# Side-chain changes in a nanobody designed against a Bacteroidota histidine kinase

The target was a histidine kinase from Bacteroidota, and its sequence may represent a single domain of that protein.

Target sequence: MNTTFLAKRVLIVDDEADICLLLSGLLRRLGYQPTCAHFIEEGRQWLDSQQFDAIFLDLNLPDGLGFDLLPFIKEGQNVAKIIMISAFDGQAERRRATEQGADYFIGKPFTRRSVETALQTIQV

Starting nanobody (VHH): DVQLVESGGGLVQAGGSLRLSCAASGFTISDSDMYWGRQAPGKGREWVSGILGIDGRTAYASSVKGRFTISRDNAKNTLYLQMNNLKPEDTALYYCAKLADDYDDISAFDNFAYWGQGTQVTVSS

The two are predicted to dock like this:
């Protein structure tokens, strides 16, 4: 086994395959090691199997709200930074994300720069 | 001067197969994120499939997963879409697209910098 895993691991939980593919490509170009999950349950399985440094978490998922995954992330003594993603970029959604333990919030549609800014801001 | 030229469309009966080609010039296809999209009459553009330049990872829209396969031939600088078990709802103008190197909007594939003219696929019932 190579003892140097220099790339930080990022989990993406988003049911839109094109967004997940594009975000994965961007993260790899920035030097991260992304993994995609398209359902909350798939995201839970990944969190059970390995540690992540950051999580991009879509609010609306086929099997529930992304908020449902937050307690699971926090329960595992996970140090992962949580970036919530939502098509609704209102103050209510931002406040709820902060109250439930998210480290950053990005509205959809989002950009390469908004992703880079989020990662820089949360120091991942 | 990036150029994308699609070919391989046509009229096919339901259940049939077609392979679309996208000949690329002005860039190396294996260095770029490449997509297939389609537009049916009177409808908006729909993302179909993509392949990442960095590692060759692929993804598919749920409506085509299991039936369509994206691939590329780096020696020919050509992107392919193998379409099997075609259905009338697959009828559309199919086009390939390349992201600009400085692509900024990653949540809306319609904002790609480079598009081909498209090739028509018509699936008869």
């Amino acid at each position: 086994m190579n003892t140097t895993f220099l790339a930080k691991r990022v989990l993406i939980v988003d049911d839109e395959a094109d967004i997940c593919l594009l975000l994965s490509g961007l993260l790899r170009r920035l030097g991260y090691q992304p993994t995609c999950a398209h359902f909350i349950e798939e995201g839970r399985q990944w969190l059970d199997s390995q540690q992540f440094d950051a999580i991009f978490l879509d609010l609306n998922l086929p099997d529930g709200l992304g908020f449902d995954l937050l307690p699971f992330i926090k329960e595992g003594q996970n140090v992962a930074k949580i970036i919530m993603i939502s098509a609704f970029d209102g103050q209510a959604e931002r406040r709820r994300a902060t109250e439930q333990g998210a480290d950053y919030f990005i509205g959809k549609p989002f950009t390469r720069r908004s992703v880079e800014t989020a990662l820089q801001t949360i120091q991942v | 001067d990036v150029q994308l030229v699609e070919s391989g469309g046509g009229l096919v009966q339901a259940g049939g197969s077609l392979r679309l080609s996208c000949a690329a010039s002005g860039f190396t296809i294996s260095d770029s994120d490449m997509y297939w999209g389609r537009q049916a009459p009177g409808k908006g553009r729909e993302w179909v499939s993509g392949i990442l330049g960095i590692d060759g990872r692929t993804a598919y829209a749920s409506s085509v997963k299991g039936r369509f396969t994206i691939s590329r031939d780096n020696a020919k600088n050509t992107l392919y879409l193998q379409m099997n078990n075609l259905k009338p709802e697959d009828t559309a103008l199919y086009y390939c697209a390349k992201l600009a190197d400085d692509y900024d909007d990653i949540s809306a594939f319609d904002n790609f910098a480079y598009w081909g003219q498209g090739t028509q696929v018509t699936v008869s019932s």

The site on the target comprised a helical stretch from A17 to R29, the loop residues P109, F110 and T111, and the helical residues R112 and R113 just beyond them. Numbering runs sequentially along each chain and follows no antibody scheme. All structures and outcomes described here were computed, and none rests on a binding measurement. Each candidate was built from the running best and compared with it.

## CDR3 along the target loop

The first candidate carried D104Q in CDR3. Binder D104 had rested against target T111 and shared a main-chain hydrogen bond with target R112. The candidate ranked about the same and was not kept. Q104 only grazed target F110 and T111, so the original contacts appeared to be dispensable at this stage.

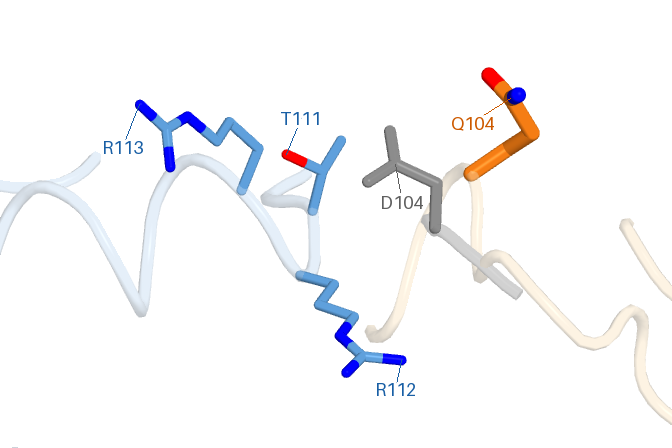
Binder change D104Q beside target T111, R112 and R113, with the old side chain in gray, the new one in orange and target residues in blue. In every panel, a dashed line is a polar contact in that particular model; the description keeps to bonds found in a majority of the models.

D105N removed the charge from the neighboring binder aspartate, which had lightly touched target P109, F110 and T111. The calculation showed no real preference, and the starting design remained the running best. N105 settled against target P109, but neither that contact nor the loss of charge seemed to count for much.

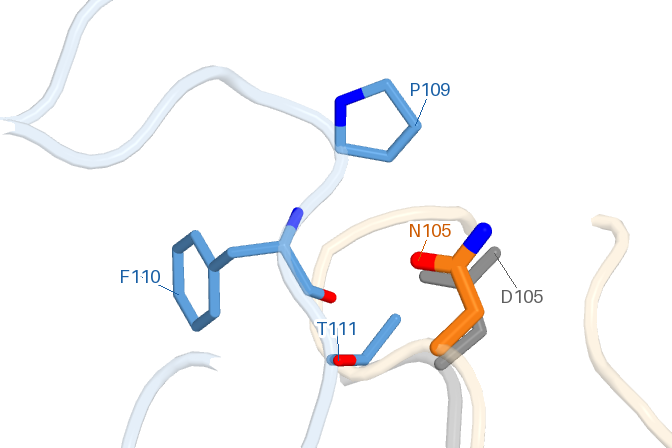
Binder change D105N with target P109, F110 and T111.

## CDR2 against the target helix

A59Y put a large aromatic ring in CDR2, where the alanine had lain against target L21. By the model, this candidate was far less likely to bind, and it was dropped. The nanobody could no longer be placed reliably on the target, possibly because tyrosine did not fit a space suited to a methyl group.

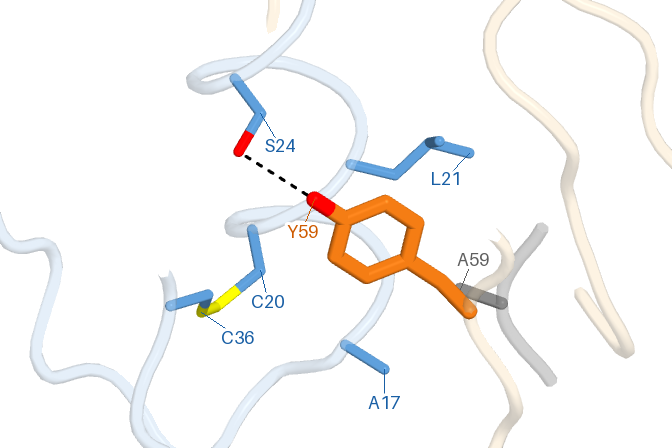
Binder change A59Y with target A17, C20, L21, S24 and C36.

L52M replaced a binder leucine that had contacted target L21 and G25. The candidate ranked worse, so leucine stayed. M52 still met L21 but lost G25. Glycine leaves a shallow hollow on a helix surface, which the branched leucine probably covered better than the more flexible methionine.

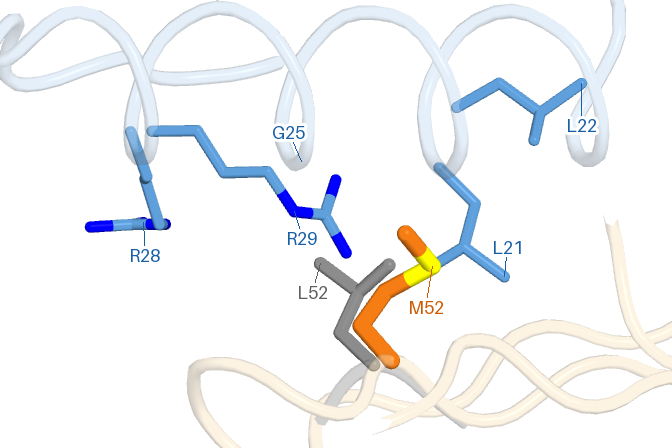
Binder change L52M with target L21, L22, G25, R28 and R29.

A59L exchanged the binder alanine next to target L21 for a longer aliphatic side chain. It was strongly disfavored by the calculation and was set aside. No dependable binding geometry emerged. Leucine would ordinarily pair well with another leucine, which suggested that the problem was size.

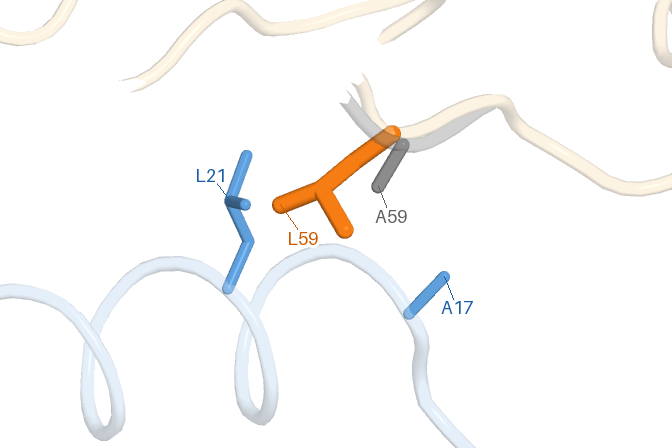
Binder change A59L near target A17 and L21, with the variant laid onto the earlier design's pose.

## CDR3 between the helix and the loop

A108P altered a CDR3 alanine that had made no consistent contact with the target. This candidate was expected to be a stronger binder and became the running best. P108 lay against target L22. Elsewhere, binder L52 and R57 both reached target S24, and R57 formed a hydrogen bond to the backbone of target P34. Proline may have helped by stiffening the loop while adding nonpolar contact, although the shifts in CDR2 could also have contributed.

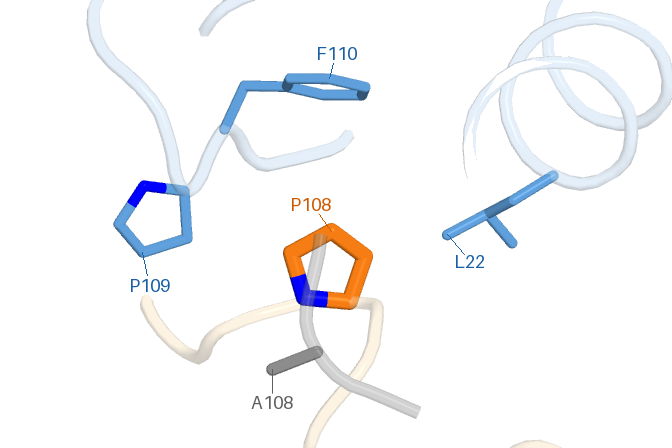
Binder change A108P near target L22, P109 and F110, with the old binder laid onto the new pose.

D102N neutralized a binder aspartate that had no lasting contact with the target. The ranking was essentially unchanged, and D102 was retained. The asparagine did not engage the target either, consistent with a position outside the interface.

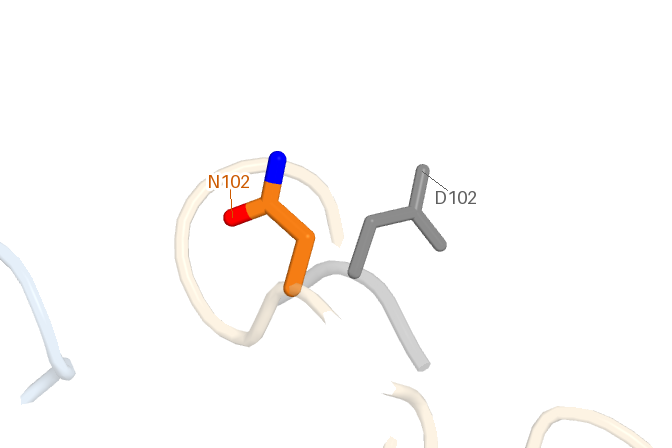
Binder change D102N, with no target residue close enough to be drawn.

P108Y replaced the newly introduced binder proline, which had rested on target L22. The model found the candidate about as likely to bind as the running best, so proline stayed. Y108 instead contacted target P109, and binder D55 came to lie against target R28. These contacts may have offset the loss of the proline, and the position evidently had room for a large ring.

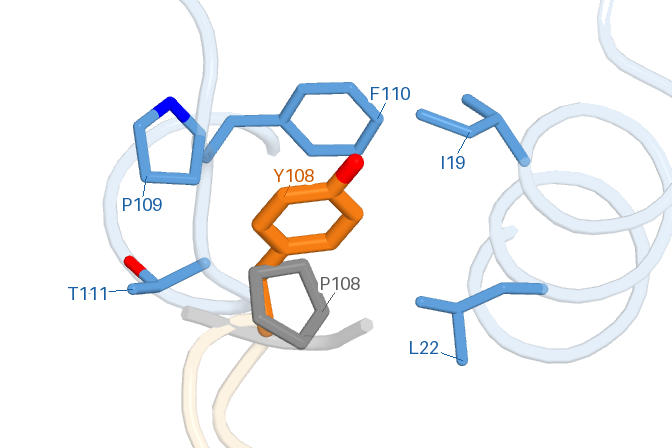
Binder change P108Y with target I19, L22, P109, F110 and T111.

S107A removed a hydroxyl from CDR3. The serine had contacted target P109 and F110 in the starting design, including a hydrogen bond to the F110 backbone, but had no persistent partner in the running best. The candidate was expected to be a weaker binder and was discarded. A107 only brushed target F110, while binder D104 gained a salt bridge with target R113. These contacts did not explain the decline, though the hydroxyl may have supported the shape of the loop.

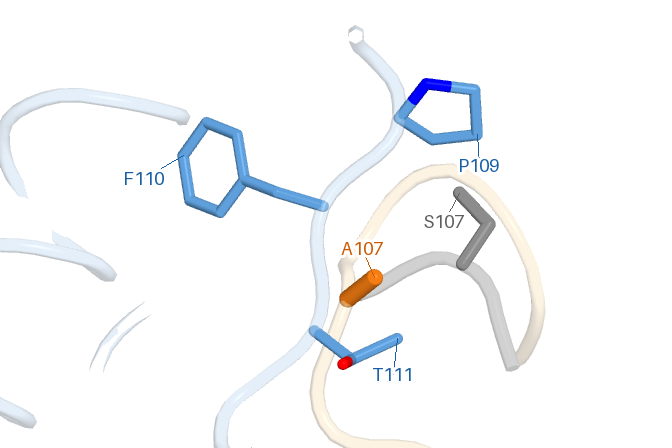
Binder change S107A with target P109, F110 and T111.

## The CDR2 and CDR3 sides of the interface

A59V introduced a compact, branched side chain where the binder alanine still touched target L21. The candidate ranked far worse and was not carried forward. As with tyrosine and leucine, the model gave no trustworthy arrangement of the complex. Since even valine was poorly tolerated, this part of CDR2 probably approached the helix too closely to accept more bulk.

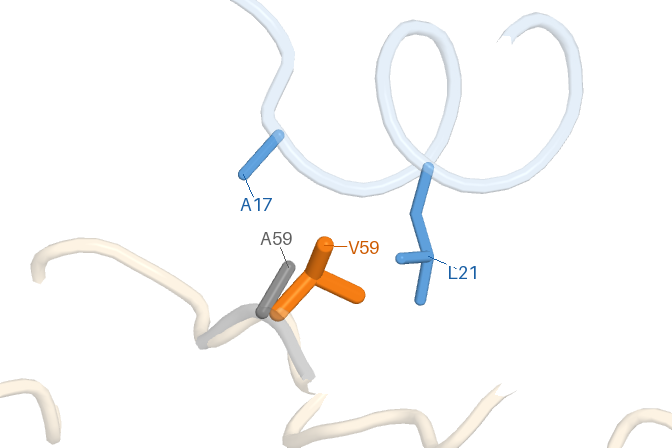
Binder change A59V near target A17 and L21, with the variant laid onto the earlier design's pose.

The next candidate combined R57G with D105Y. Binder R57 had contacted target L21 and S24 and formed hydrogen bonds to S24 and the P34 backbone, but it also sat near the like charge of target R28. Binder D105 had only skimmed target T111. The pair was favored by the calculation, and both changes entered the running best.

G57 kept just a marginal contact with target L21, whereas Y105 lay across target P109 and T111. Binder Y103 gained a backbone hydrogen bond to target R112, binder I106 also reached R112, and binder L52 lost target S24. Relief of charge repulsion and better coverage of the target loop were both plausible reasons, but neither change was tested alone.

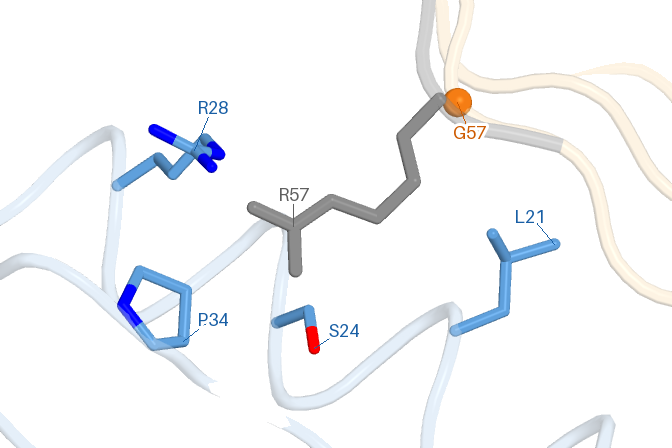
Binder change R57G with target L21, S24, R28 and P34.

D104E lengthened the binder aspartate that rested on target T111 and shared a main-chain hydrogen bond with target R112. The model judged this candidate less likely to bind, and aspartate was kept. E104 preserved both interactions, so the contacts offered no explanation. The extra flexibility of glutamate might have carried a cost, although the similarly long glutamine had been neutral in the starting design.

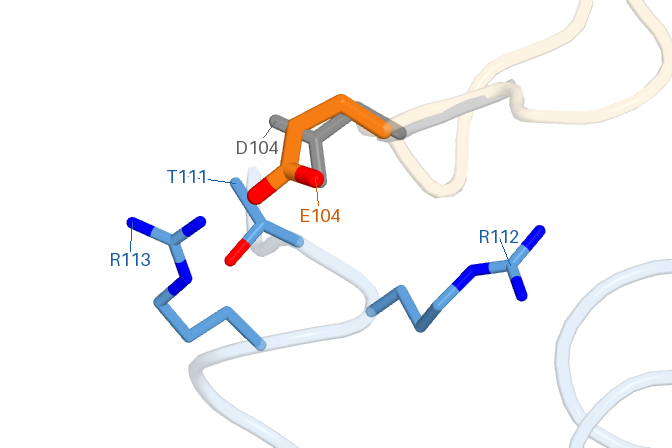
Binder change D104E with target T111, R112 and R113.

T58I and Y103V were made together. Binder T58 had been in slight contact with target L21. Binder Y103 had formed a hydrogen bond to target R29 and engaged target R112 through both packing and a backbone hydrogen bond. A much weaker binder was predicted, and neither change was adopted. I58 remained at the margin of target L21, V103 held no stable contact, and binder I106 lost target R112. Losing the reach of the tyrosine seemed the likelier cause, but an effect of T58I could not be excluded.

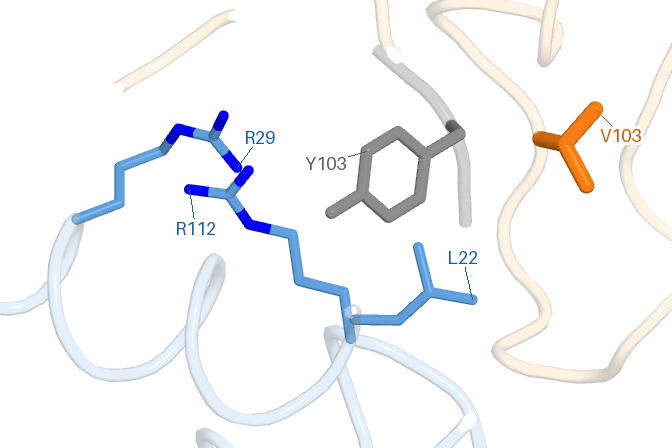
Binder change Y103V with target L22, R29 and R112.

Another candidate paired G50D with I106V. Binder G50 had grazed target L21. Binder I106 had been nestled among target I19, L22, L23, F110, T111 and R112, with a main-chain hydrogen bond to F110. The calculation heavily disfavored the pair, leaving the running best as it was. The position of the nanobody became too uncertain for contacts to be assigned. Aspartate may have forced a charge into a tight nonpolar space, valine may have underfilled the hydrophobic pocket, or both.

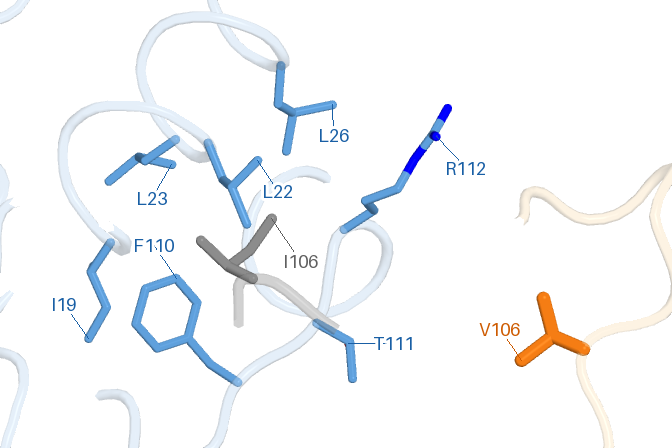
Binder change I106V among target I19, L22, L23, L26, F110, T111 and R112, with the variant laid onto the earlier design's pose.

I106K and D110I changed the same binder isoleucine, seated between the target helix and loop, along with a binder aspartate that had lightly touched target P109. This candidate ranked far worse and was rejected. K106 contacted only target P109, and binder I110 found no regular partner. The backbone hydrogen bonds from binder Y103 and D104 to target R112 disappeared, as did the contact between binder Y105 and target T111. A charged lysine was probably unsuited to the pocket and displaced the surrounding CDR3 residues, though its effect was not separated from that of D110I.

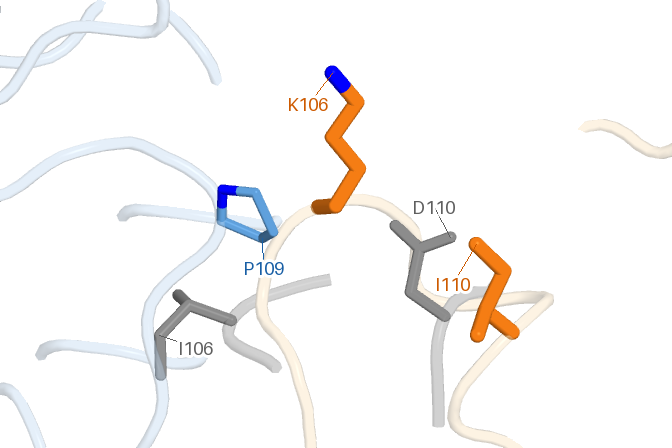
Binder changes I106K and D110I near target P109, with the old binder laid onto the new pose.

A100P placed a proline early in CDR3, where the alanine had made no sustained contact with the target. By the model, the candidate was more likely to bind, and it became the running best. P100 did not engage the target either. However, binder Y103 and P108 both gained contact with target L22, and Y103 gave up its hydrogen bond to target R29. The benefit was probably indirect, with proline holding CDR3 in a shape that covered L22 more fully.

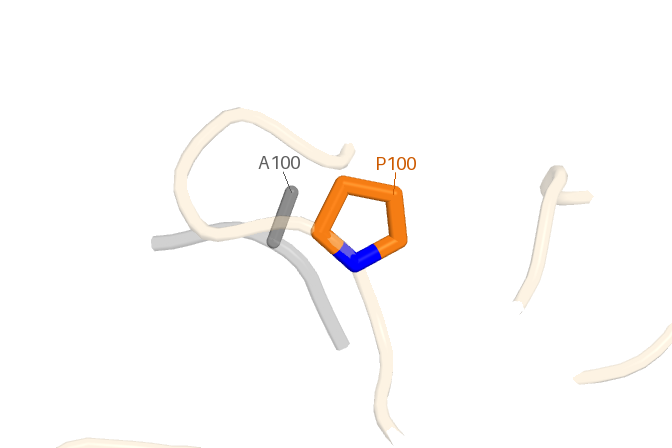
Binder change A100P, with no target residue close enough to be drawn.

## The interface as a whole

The best design overall carried R57G, A100P, D105Y and A108P. It ranked far better than the starting nanobody, and its interface was predicted with confidence.

Final nanobody: DVQLVESGGGLVQAGGSLRLSCAASGFTISDSDMYWGRQAPGKGREWVSGILGIDGGTAYASSVKGRFTISRDNAKNTLYLQMNNLKPEDTALYYCAKLPDDYDYISPFDNFAYWGQGTQVTVSS

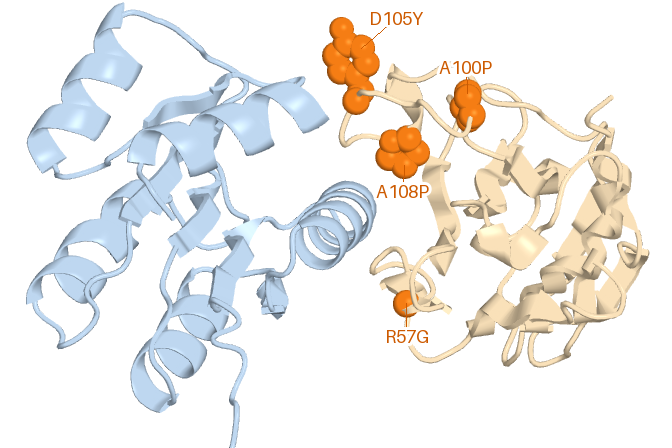
The whole final complex, with the target in pale blue, the binder in pale orange and the side chains that differ from the start as orange spheres.

On the CDR3 side, the predictions favored keeping binder I106 in the hydrophobic pocket lined by target I19, L22, L23 and F110. Around it, the preferred design had aromatic residues at binder 103 and 105, covering target L22 and R112 on one side and P109 and T111 on the other. Backbone hydrogen bonds from binder 103, 104 and 106 tied this segment to the target. Proline was favored over alanine at binder 100 and 108, with tyrosine doing about as well at 108. Serine was preferred to alanine at 107, and aspartate to glutamate at 104.

Along the target helix, the predictions favored a small alanine at binder 59 and leucine over methionine at 52. Binder W47 covered target A17, D18 and L21, binder I54 lay against target R28 and R29, and binder D55 and D33 formed salt bridges with those respective arginines, although none of these binder positions was varied. Glycine at binder 57, favored together with Y105, removed a positive charge near target R28.

The clearest thing to avoid, by the model, was added bulk at binder 59. Shrinking binder Y103, and shortening or charging binder I106, also accompanied large predicted losses, although each was tested only alongside another change.